# Reshaping a nanobody against pufferfish liver-type fatty acid-binding protein

The starting design was a nanobody set across two helices and the neighbouring strands of its target, the liver-type fatty acid-binding protein of Takifugu rubripes. All structures and binding effects described here were computed, and none was measured.

Target sequence: MSFSGKYQQVSQENFEPFMKAIGLPDEVIQQVKELKSTSEIEQNGNDFKITITTGPKVTVNKFTIGKETEMDTITGEKIKTVFHLDGNKLKVSLKGIESVTELADPNTITMTLGDVVYKTTSKRM

Starting nanobody: EVQLLESGGGEVQPGGSLRLSCAASGFTINSYTMSWYRQAPGKQREWVSTIVTESMIFYAESVKGRFTISRDNAKNTLYLQMSSLRAEDTAVYYCAATRPYFDKRHSTRYWGQGTLVTVKP

Structure prediction before any mutation:
Amino acid sequence: MSFSGKYQQVSQENFEPFMKAIGLPDEVIQQVKELKSTSEIEQNGNDFKITITTGPKVTVNKFTIGKETEMDTITGEKIKTVFHLDGNKLKVSLKGIESVTELADPNTITMTLGDVVYKTTSKRM
Amino acid sequence: EVQLLESGGGEVQPGGSLRLSCAASGFTINSYTMSWYRQAPGKQREWVSTIVTESMIFYAESVKGRFTISRDNAKNTLYLQMSSLRAEDTAVYYCAATRPYFDKRHSTRYWGQGTLVTVKP
Repeated sequence: MSFSGKYQQVSQENFEPFMKAIGLPDEVIQQVKELKSTSEIEQNGNDFKITITTGPKVTVNKFTIGKETEMDTITGEKIKTVFHLDGNKLKVSLKGIESVTELADPNTITMTLGDVVYKTTSKRM
Repeated sequence: EVQLLESGGGEVQPGGSLRLSCAASGFTINSYTMSWYRQAPGKQREWVSTIVTESMIFYAESVKGRFTISRDNAKNTLYLQMSSLRAEDTAVYYCAATRPYFDKRHSTRYWGQGTLVTVKP
């Protein structure tokens, strides 16, 4: 099963509690809560390129499963981590917080951060 | 112990500029979400600006285009560059730091004691 495709975020859970936990004031949370992300995933074997567009902001992450990758944390600290692919789940740890991106069916990805803190659901376009 | 110390306040004419500083100790500011708030006499404290990363910066509508938040991680100091100041900008300005929590724990917010900015009529 391939993650490749374009996906439109259709829902999210625990957005406001999660954003409060990272220190965003309510005014900012209200400004951004209606923004939805579009994700483009290019998978070639173990090589991934993920482009996420949210409003005017675009982020690009390139990595290879099993190989050390340098990433920025949410606060801009650089860390080294390794992405793992476990069946239909793409996993990475960011300073003890696990991110799981799952291809739940051929047209649906979900992403969770932490135990049950923040979850998004996106549909293949 | 986390401590935040604001400085740089003072009196200024309308249209003038000031740079506020917030020196942090007891933590590294690049691991925290940093904000400025202000409180005018008789008013509730209101949010001014927040920096999470150098590419994740937010401003209140009333200050967009006039204020710039920044930080110097080597000096562990947060800044607010204020320009085109108006009488309604007169307030005590507070620095705030919030430790992000991603695993169900609530975040903790720390406040400085404030620095007074007075824009003369």

Numbering is sequential along each chain and follows no antibody scheme. The binder's framework Trp47 and CDR2 Phe58 covered target Leu24, Pro25, Glu27 and Val28, while binder Thr33, Thr98 and Pro100 gathered around target Ile22 and Gly23. Binder Val52 and Thr53 rested on target Ile74 and Thr75, and binder Asn30 and Arg71 both hydrogen-bonded to that threonine. Each candidate was built on and compared with the reference, the best design up to that point.

## 1. Ser31→Ile and Phe58→Tyr

Ser31 in CDR1 only grazed target Thr75 and Glu77, while Phe58 lay against target Leu24 and Val28. The pair was predicted to be tolerated, without gain, and was not kept. In a shifted pose, Ile31 engaged target Thr75 and Glu77, and Tyr58 covered target Val28, Gln31 and Val32.

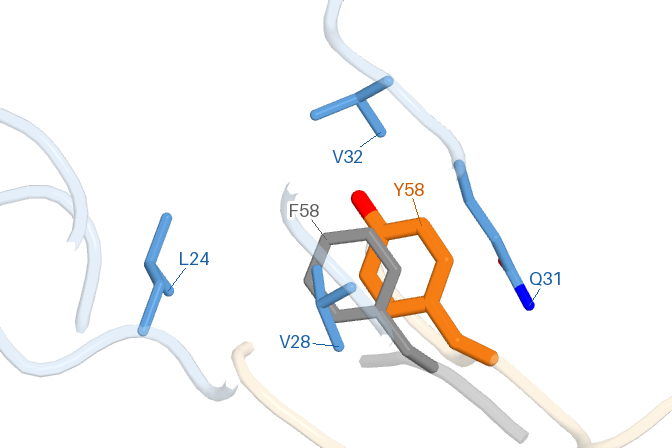
Phe58→Tyr, with the old side chain gray, the new one orange, and target Leu24, Val28, Gln31 and Val32 blue. The close-ups each come from a single predicted structure, whose polar contacts are dashed; the text goes by what most predictions agree on, which may be fewer bonds.

## 2. Thr53→Ala, Glu54→Asp and Phe102→Tyr

In CDR2, Thr53 touched target Thr75 and Glu54 had no stable partner; in CDR3, Phe102 brushed target Phe18, Ile22, Ile97 and Gly114. This candidate was predicted to bind better and became the reference. Ala53 still met target Thr75, Asp54 remained free, and Tyr102 only skimmed target Ile97, so the contacts did not explain the gain.

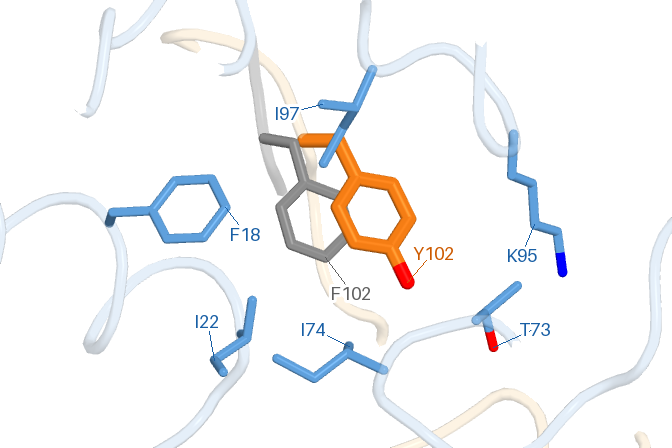
Phe102→Tyr near target Phe18, Ile22, Lys95 and Ile97.

## 3. Tyr32→Gln

Tyr32 in CDR1 made marginal contact with target Thr75. Predicted binding was essentially unchanged, and the reference stood. Gln32 found no lasting partner and the pose moved, trading hydrogen bonds from binder Asn30 and Thr33 for packing by binder Ser31 and Thr50. These changes may have cancelled out.

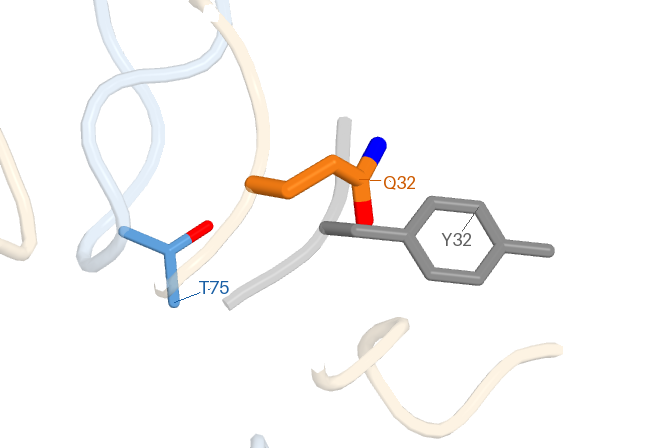
Tyr32→Gln beside target Thr75.

## 4. Asn30→Leu, Thr33→Phe and Thr50→Trp

Asn30 contacted target Thr75 and Glu77, Thr33 hydrogen-bonded to the backbone of target Ile22, and CDR2 Thr50 scarcely reached target Leu24 and Pro25. The three hydrophobic replacements were expected neither to help nor to hurt, and were set aside. The binder repositioned, with Leu30 on target Gly76 and Glu77, Phe33 among target Ile22, Leu24, Ile74 and Thr75, and Trp50 over target Gly23 to Pro25. Binder Val52 and Ala53 lost packing, perhaps offsetting the added burial.

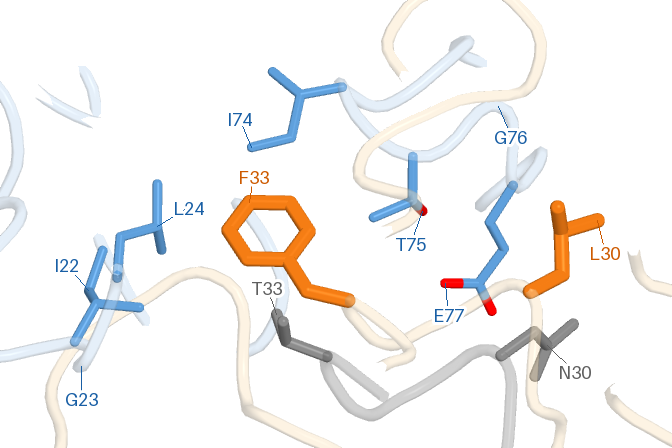
Thr33→Phe and Asn30→Leu with target Ile22 to Leu24 and Ile74 to Glu77.

## 5. Asn30→Ser

Asn30 in CDR1 bonded through its backbone to target Thr75 and leaned on target Glu77. Shortening it was predicted to be damaging, so asparagine stayed. Ser30 kept the bond but lost the packing, a plausible cause, although new hydrogen bonds formed elsewhere.

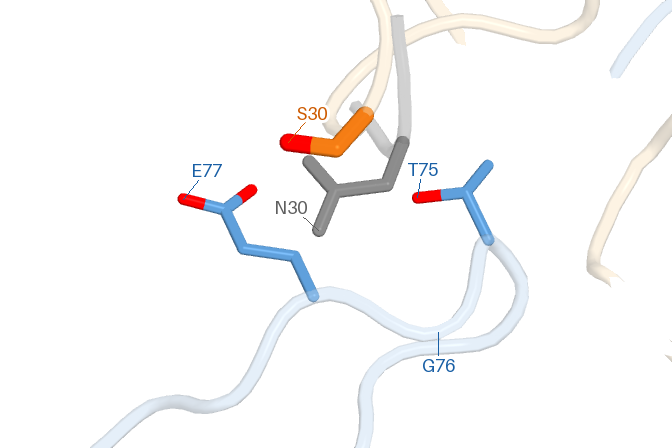
Asn30→Ser alongside target Thr75, Gly76 and Glu77.

## 6. Phe58→Tyr and Ser107→Pro

Phe58 sat on target Leu24 and Val28, and CDR3 Ser107 just reached target Ala21. Together the substitutions were expected to help slightly, and both were carried forward. Tyr58 lay across target Val28 and Val32, the binder's Tyr59 backbone bonded to target Gln31, and Pro107 fitted against target Ala21 and Gly23. Proline may have stiffened the loop against this helix end, but its share could not be separated from that of the tyrosine.

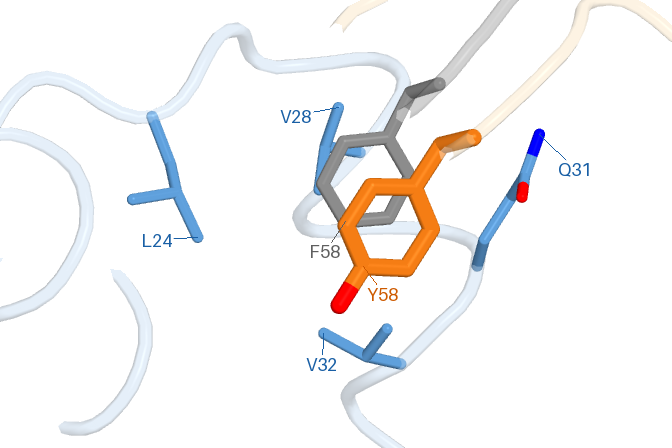
Phe58→Tyr among target Leu24, Val28, Gln31 and Val32.

## 7. Val52→Leu

Val52 in CDR2 nestled among target Leu24, Ile74 and Thr75. Leucine was predicted to be advantageous, giving a new reference. Leu52 itself only grazed target Thr75, but the pose shifted: binder Ala53 made a backbone-to-backbone hydrogen bond with that residue, and binder Asp54 formed a salt bridge with target Lys57. The benefit probably came from this reseating of CDR2, which cost the hydrogen bonds from binder Asn30 and Arg71.

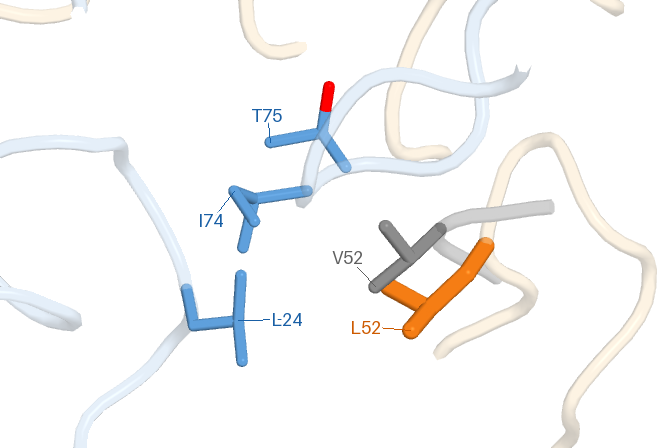
Val52→Leu with target Leu24, Ile74 and Thr75.

## 8. Ser31→Thr and Arg109→Thr

Both residues were peripheral, Ser31 brushing target Glu77 and CDR3 Arg109 brushing target Pro25. The candidate was predicted to bind slightly better and replaced the reference. Neither threonine made a persistent contact, so the effect was presumably indirect. Binder Tyr101 gained a backbone hydrogen bond with target Ile22 while giving up a bond to target Leu94.

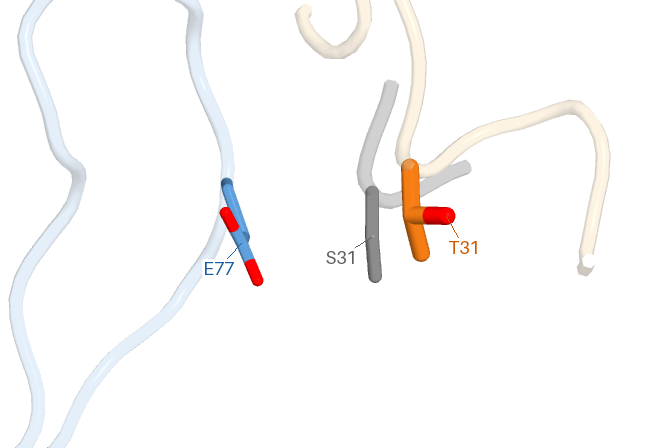
Ser31→Thr near target Glu77.

## 9. Ala53→Ser, Tyr58→Phe and Tyr101→Ala

Ala53 met target Thr75 and Gly76, and Tyr58 covered target Val28 and Val32. Besides making its backbone bond, CDR3 Tyr101 packed among target Ile22, Gly96, Ile97 and Leu113. The combination was expected to hurt and was dropped. Ser53 bonded to the backbone of target Ile74 and Phe58 retained both valine contacts, but Ala101 had only a backbone bond to target Ala21. Lost ring packing was a likely contributor.

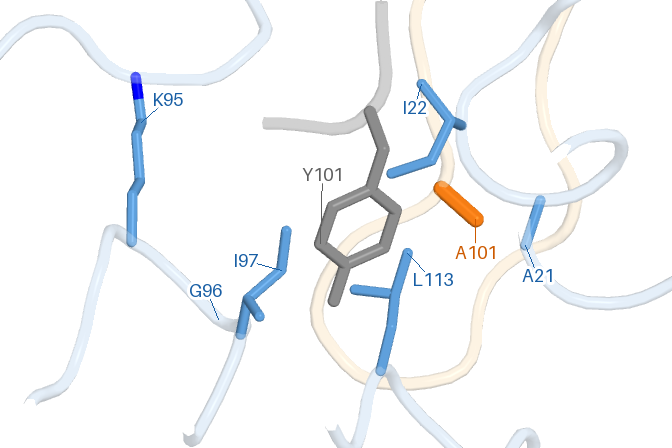
Tyr101→Ala with target Ala21, Ile22, Gly96, Ile97 and Leu113.

## 10. Tyr101→Ala, Asp103→Tyr and Pro107→Ala

Within CDR3, Tyr101 bridged target Ile22 and the strands, Asp103 paired backbones with target Lys95, and Pro107 rested on target Ala21 and Gly23. Predicted binding worsened, leaving the reference in place. Ala101 and Tyr103 preserved their backbone bonds, and Tyr103 added contact with target Gly96, but both alanines packed only against target Ile22. Backbone bonding alone was apparently insufficient.

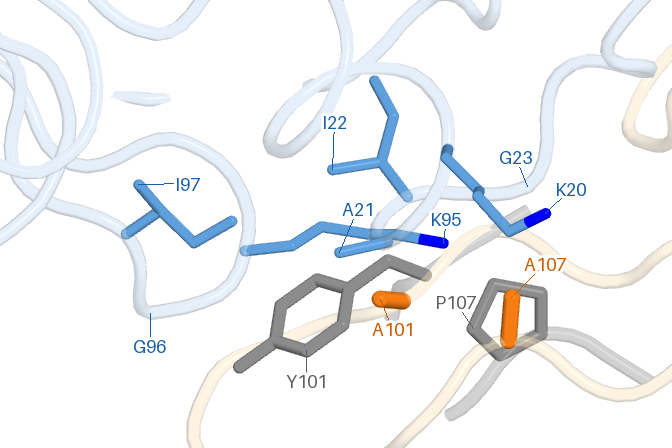
Tyr101→Ala and Pro107→Ala with target Lys20 to Gly23 and Lys95 to Ile97.

## 11. Tyr101→Ala and Pro107→Ala

Here Asp103 was left alone, while Tyr101 and Pro107, which together covered target Ala21 to Gly23, were again trimmed. This too was predicted to be damaging and was discarded. Ala101 held only target Ile22, and Ala107 hardly touched the target. The similar outcome suggested that Asp103→Tyr had not driven the preceding loss.

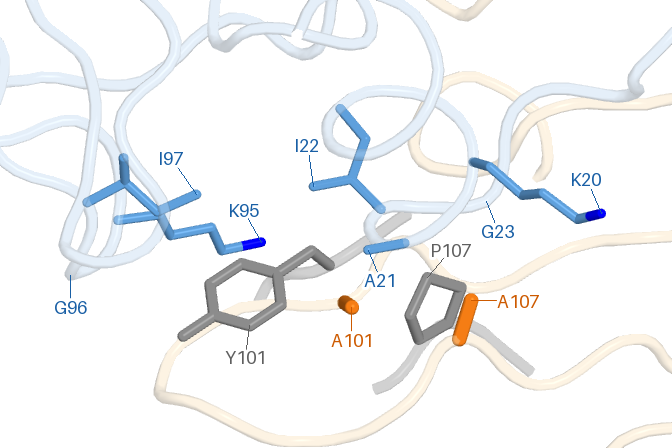
Tyr101→Ala and Pro107→Ala around target Ala21, Ile22, Gly23 and Ile97.

## 12. Tyr101→Ala and Thr109→Arg

Tyr101 occupied the patch around target Ile22, Ile97 and Leu113, whereas Thr109 had no regular partner. The candidate was predicted to bind far worse and was not retained. Ala101 lost even its backbone bond, and Arg109 merely skimmed target Gly23 and Pro25. Restoring arginine may have compounded the loss of the ring.

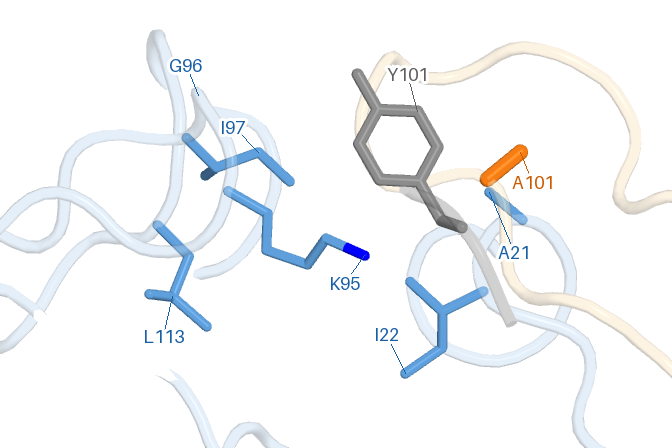
Tyr101→Ala facing target Ala21, Ile22, Ile97 and Leu113.

## 13. Leu52→Gln and Asp54→Trp

Leu52 lightly touched target Thr75, while Asp54 paired with target Lys57 and lay on target Gly76. These substitutions were expected to hurt badly, and the reference held. In an altered pose, Gln52 met target Leu24 and Trp54 spread over target Asp72 to Ile74, hydrogen-bonding to the backbone there. This apparently could not make up for losing the salt bridge and binder Ala53's backbone bond.

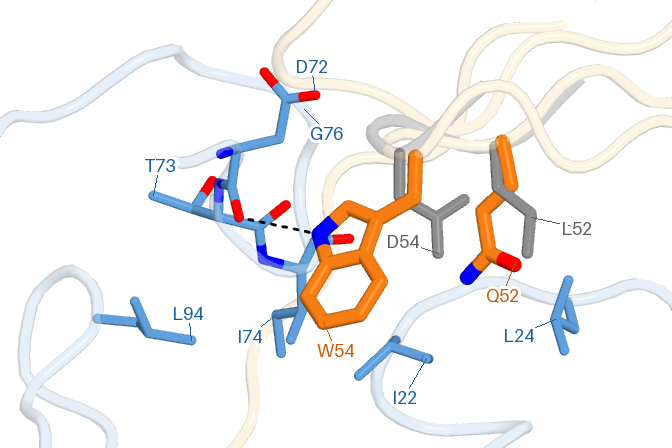
Asp54→Trp and Leu52→Gln, with the old binder laid onto the new pose, near target Leu24, Asp72, Thr73 and Ile74.

## 14. Met56→Trp, Tyr58→Ser and Pro107→Gln

Met56 in CDR2 leaned on target Lys57, Tyr58 on target Val28 and Val32, and Pro107 on target Ala21 and Gly23. The trio was predicted to be severely damaging and was rejected. Trp56 took over the two valines, while Ser58 hydrogen-bonded to target Gln31 and Gln107 to the backbone of target Lys20. Polar contacts may have been a poor exchange for ring packing, and binder Asp54 now approached the like-charged target Asp72.

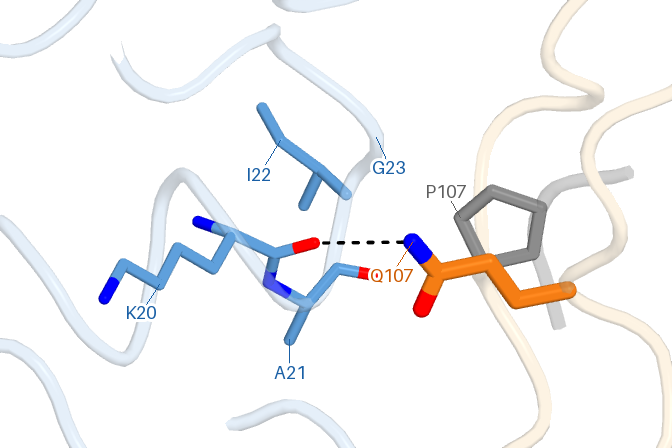
Pro107→Gln beside target Lys20, Ala21, Ile22 and Gly23.

## 15. Tyr101→Val and Lys104→Gln

Tyr101 joined target Ile22 to the patch at Ile97 and Leu113, while CDR3 Lys104 grazed target Lys95. Much worse binding was predicted, so neither substitution survived. Val101 only brushed target Ala21 and Ile22, and Gln104 made similarly faint contacts. Hydrophobicity alone seemed inadequate at binder position 101, where a short, branched side chain lacked tyrosine's reach.

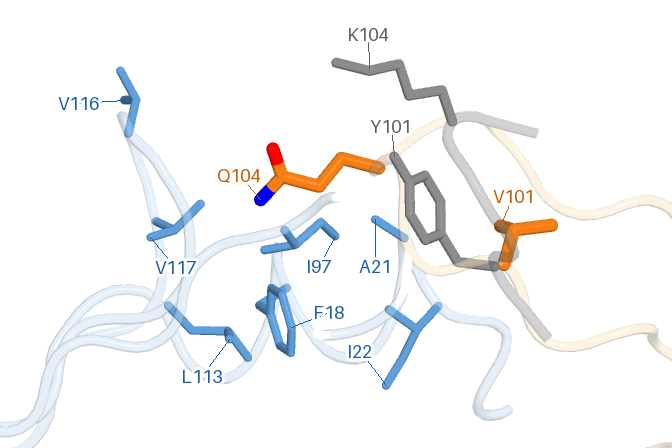
Tyr101→Val and Lys104→Gln with target Phe18, Ile22, Ile97, Leu113 and Val116.

## 16. Tyr58→Phe and Pro107→Ile

Tyr58 covered target Val28 and Val32, and Pro107 met target Ala21 and Gly23. This pair was expected to hurt and was left behind. Phe58 kept both valines and added target Gln31, but Ile107 lost target Gly23. Binder Tyr101 also lost its backbone bond and its contact with target Leu113, suggesting that proline had helped to position CDR3.

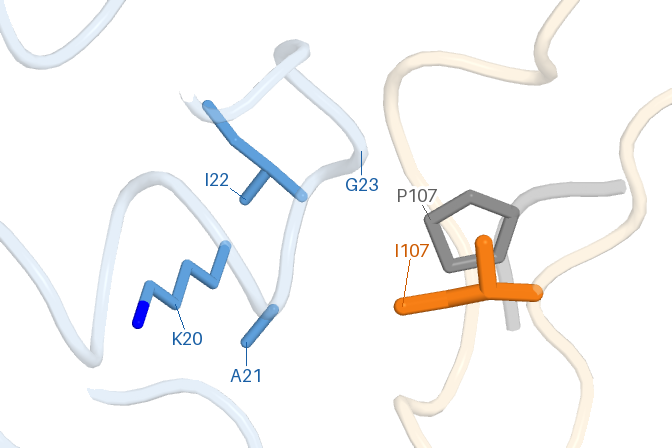
Pro107→Ile against target Lys20 to Gly23.

## 17. Ala53→His, Tyr102→Asn and Pro107→Tyr

Ala53 bonded to target Thr75, Tyr102 lay along target Lys95, and Pro107 sat on target Ala21 and Gly23. The candidate was predicted to bind far worse and was not adopted. His53 bonded to target Gly76 and Tyr107 covered target Ala21 to Gly23, but Asn102 scarcely reached the lysine. The pose shifted, perhaps to accommodate the added bulk, and binder Asp54 lost its salt bridge, although another formed between binder Arg99 and target Glu77.

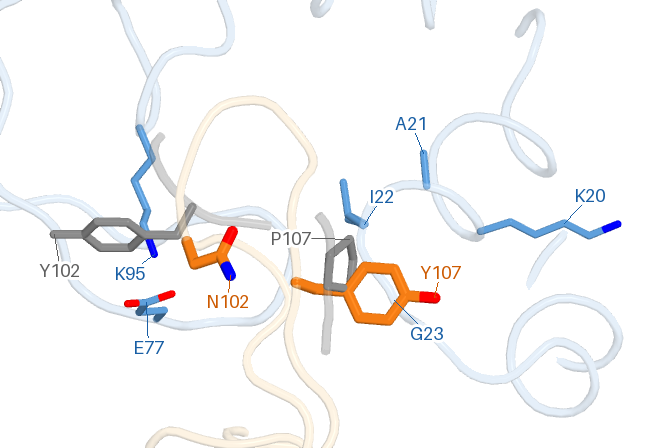
Pro107→Tyr and Tyr102→Asn with target Lys20 to Gly23, Glu77 and Lys95.

## 18. Tyr59→Leu and Tyr101→Ala

Tyr59 in CDR2 bonded through its backbone to target Gln31, and Tyr101 packed among target Ile22, Gly96, Ile97 and Leu113. Replacing both was predicted to be damaging, and the reference remained. Leu59 and Ala101 each kept their backbone bond, again pointing to the missing ring at position 101 as the likely cost.

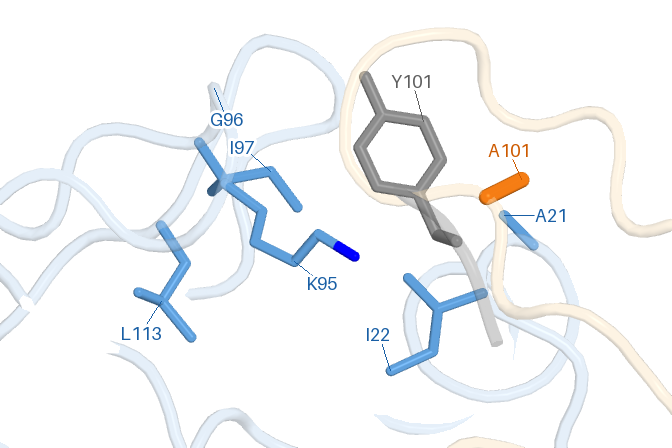
Tyr101→Ala amid target Ile22, Gly96, Ile97 and Leu113.

## The final design and what the target wants

Candidate 8 was the best overall and was predicted to bind far better than the start, with a confidently modelled interface. It carried Ser31→Thr, Val52→Leu, Thr53→Ala, Glu54→Asp, Phe58→Tyr, Phe102→Tyr, Ser107→Pro and Arg109→Thr.

Final nanobody: EVQLLESGGGEVQPGGSLRLSCAASGFTINTYTMSWYRQAPGKQREWVSTILADSMIYYAESVKGRFTISRDNAKNTLYLQMSSLRAEDTAVYYCAATRPYYDKRHPTTYWGQGTLVTVKP

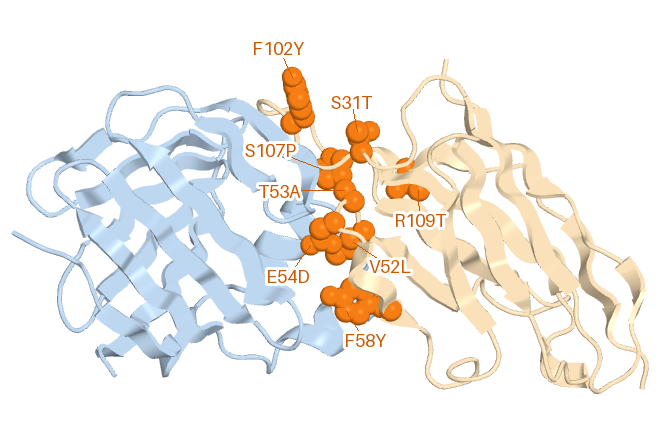
The final complex, with the target pale blue, the binder pale orange, and side chains that differ from the start as orange spheres.

In CDR3, the predictions favored a large aromatic residue at binder position 101, spanning target Ile22, Ile97 and Leu113, and a compact proline at 107 against target Ala21 and Gly23. Every candidate that replaced either fared worse, although neither was replaced alone. Between them, binder Tyr102 and the Asp103 backbone held target Lys95.

In CDR2, they favored leucine at 52, the only gain traced to a single substitution, alongside a small residue at 53 pairing with the backbone of target Thr75, aspartate at 54 facing target Lys57, and an aromatic ring at 58 over target Val28 and Val32. They disfavored combinations that shrank binder residues 58 or 101 or put bulky rings at 53 or 54, even when new contacts appeared in exchange.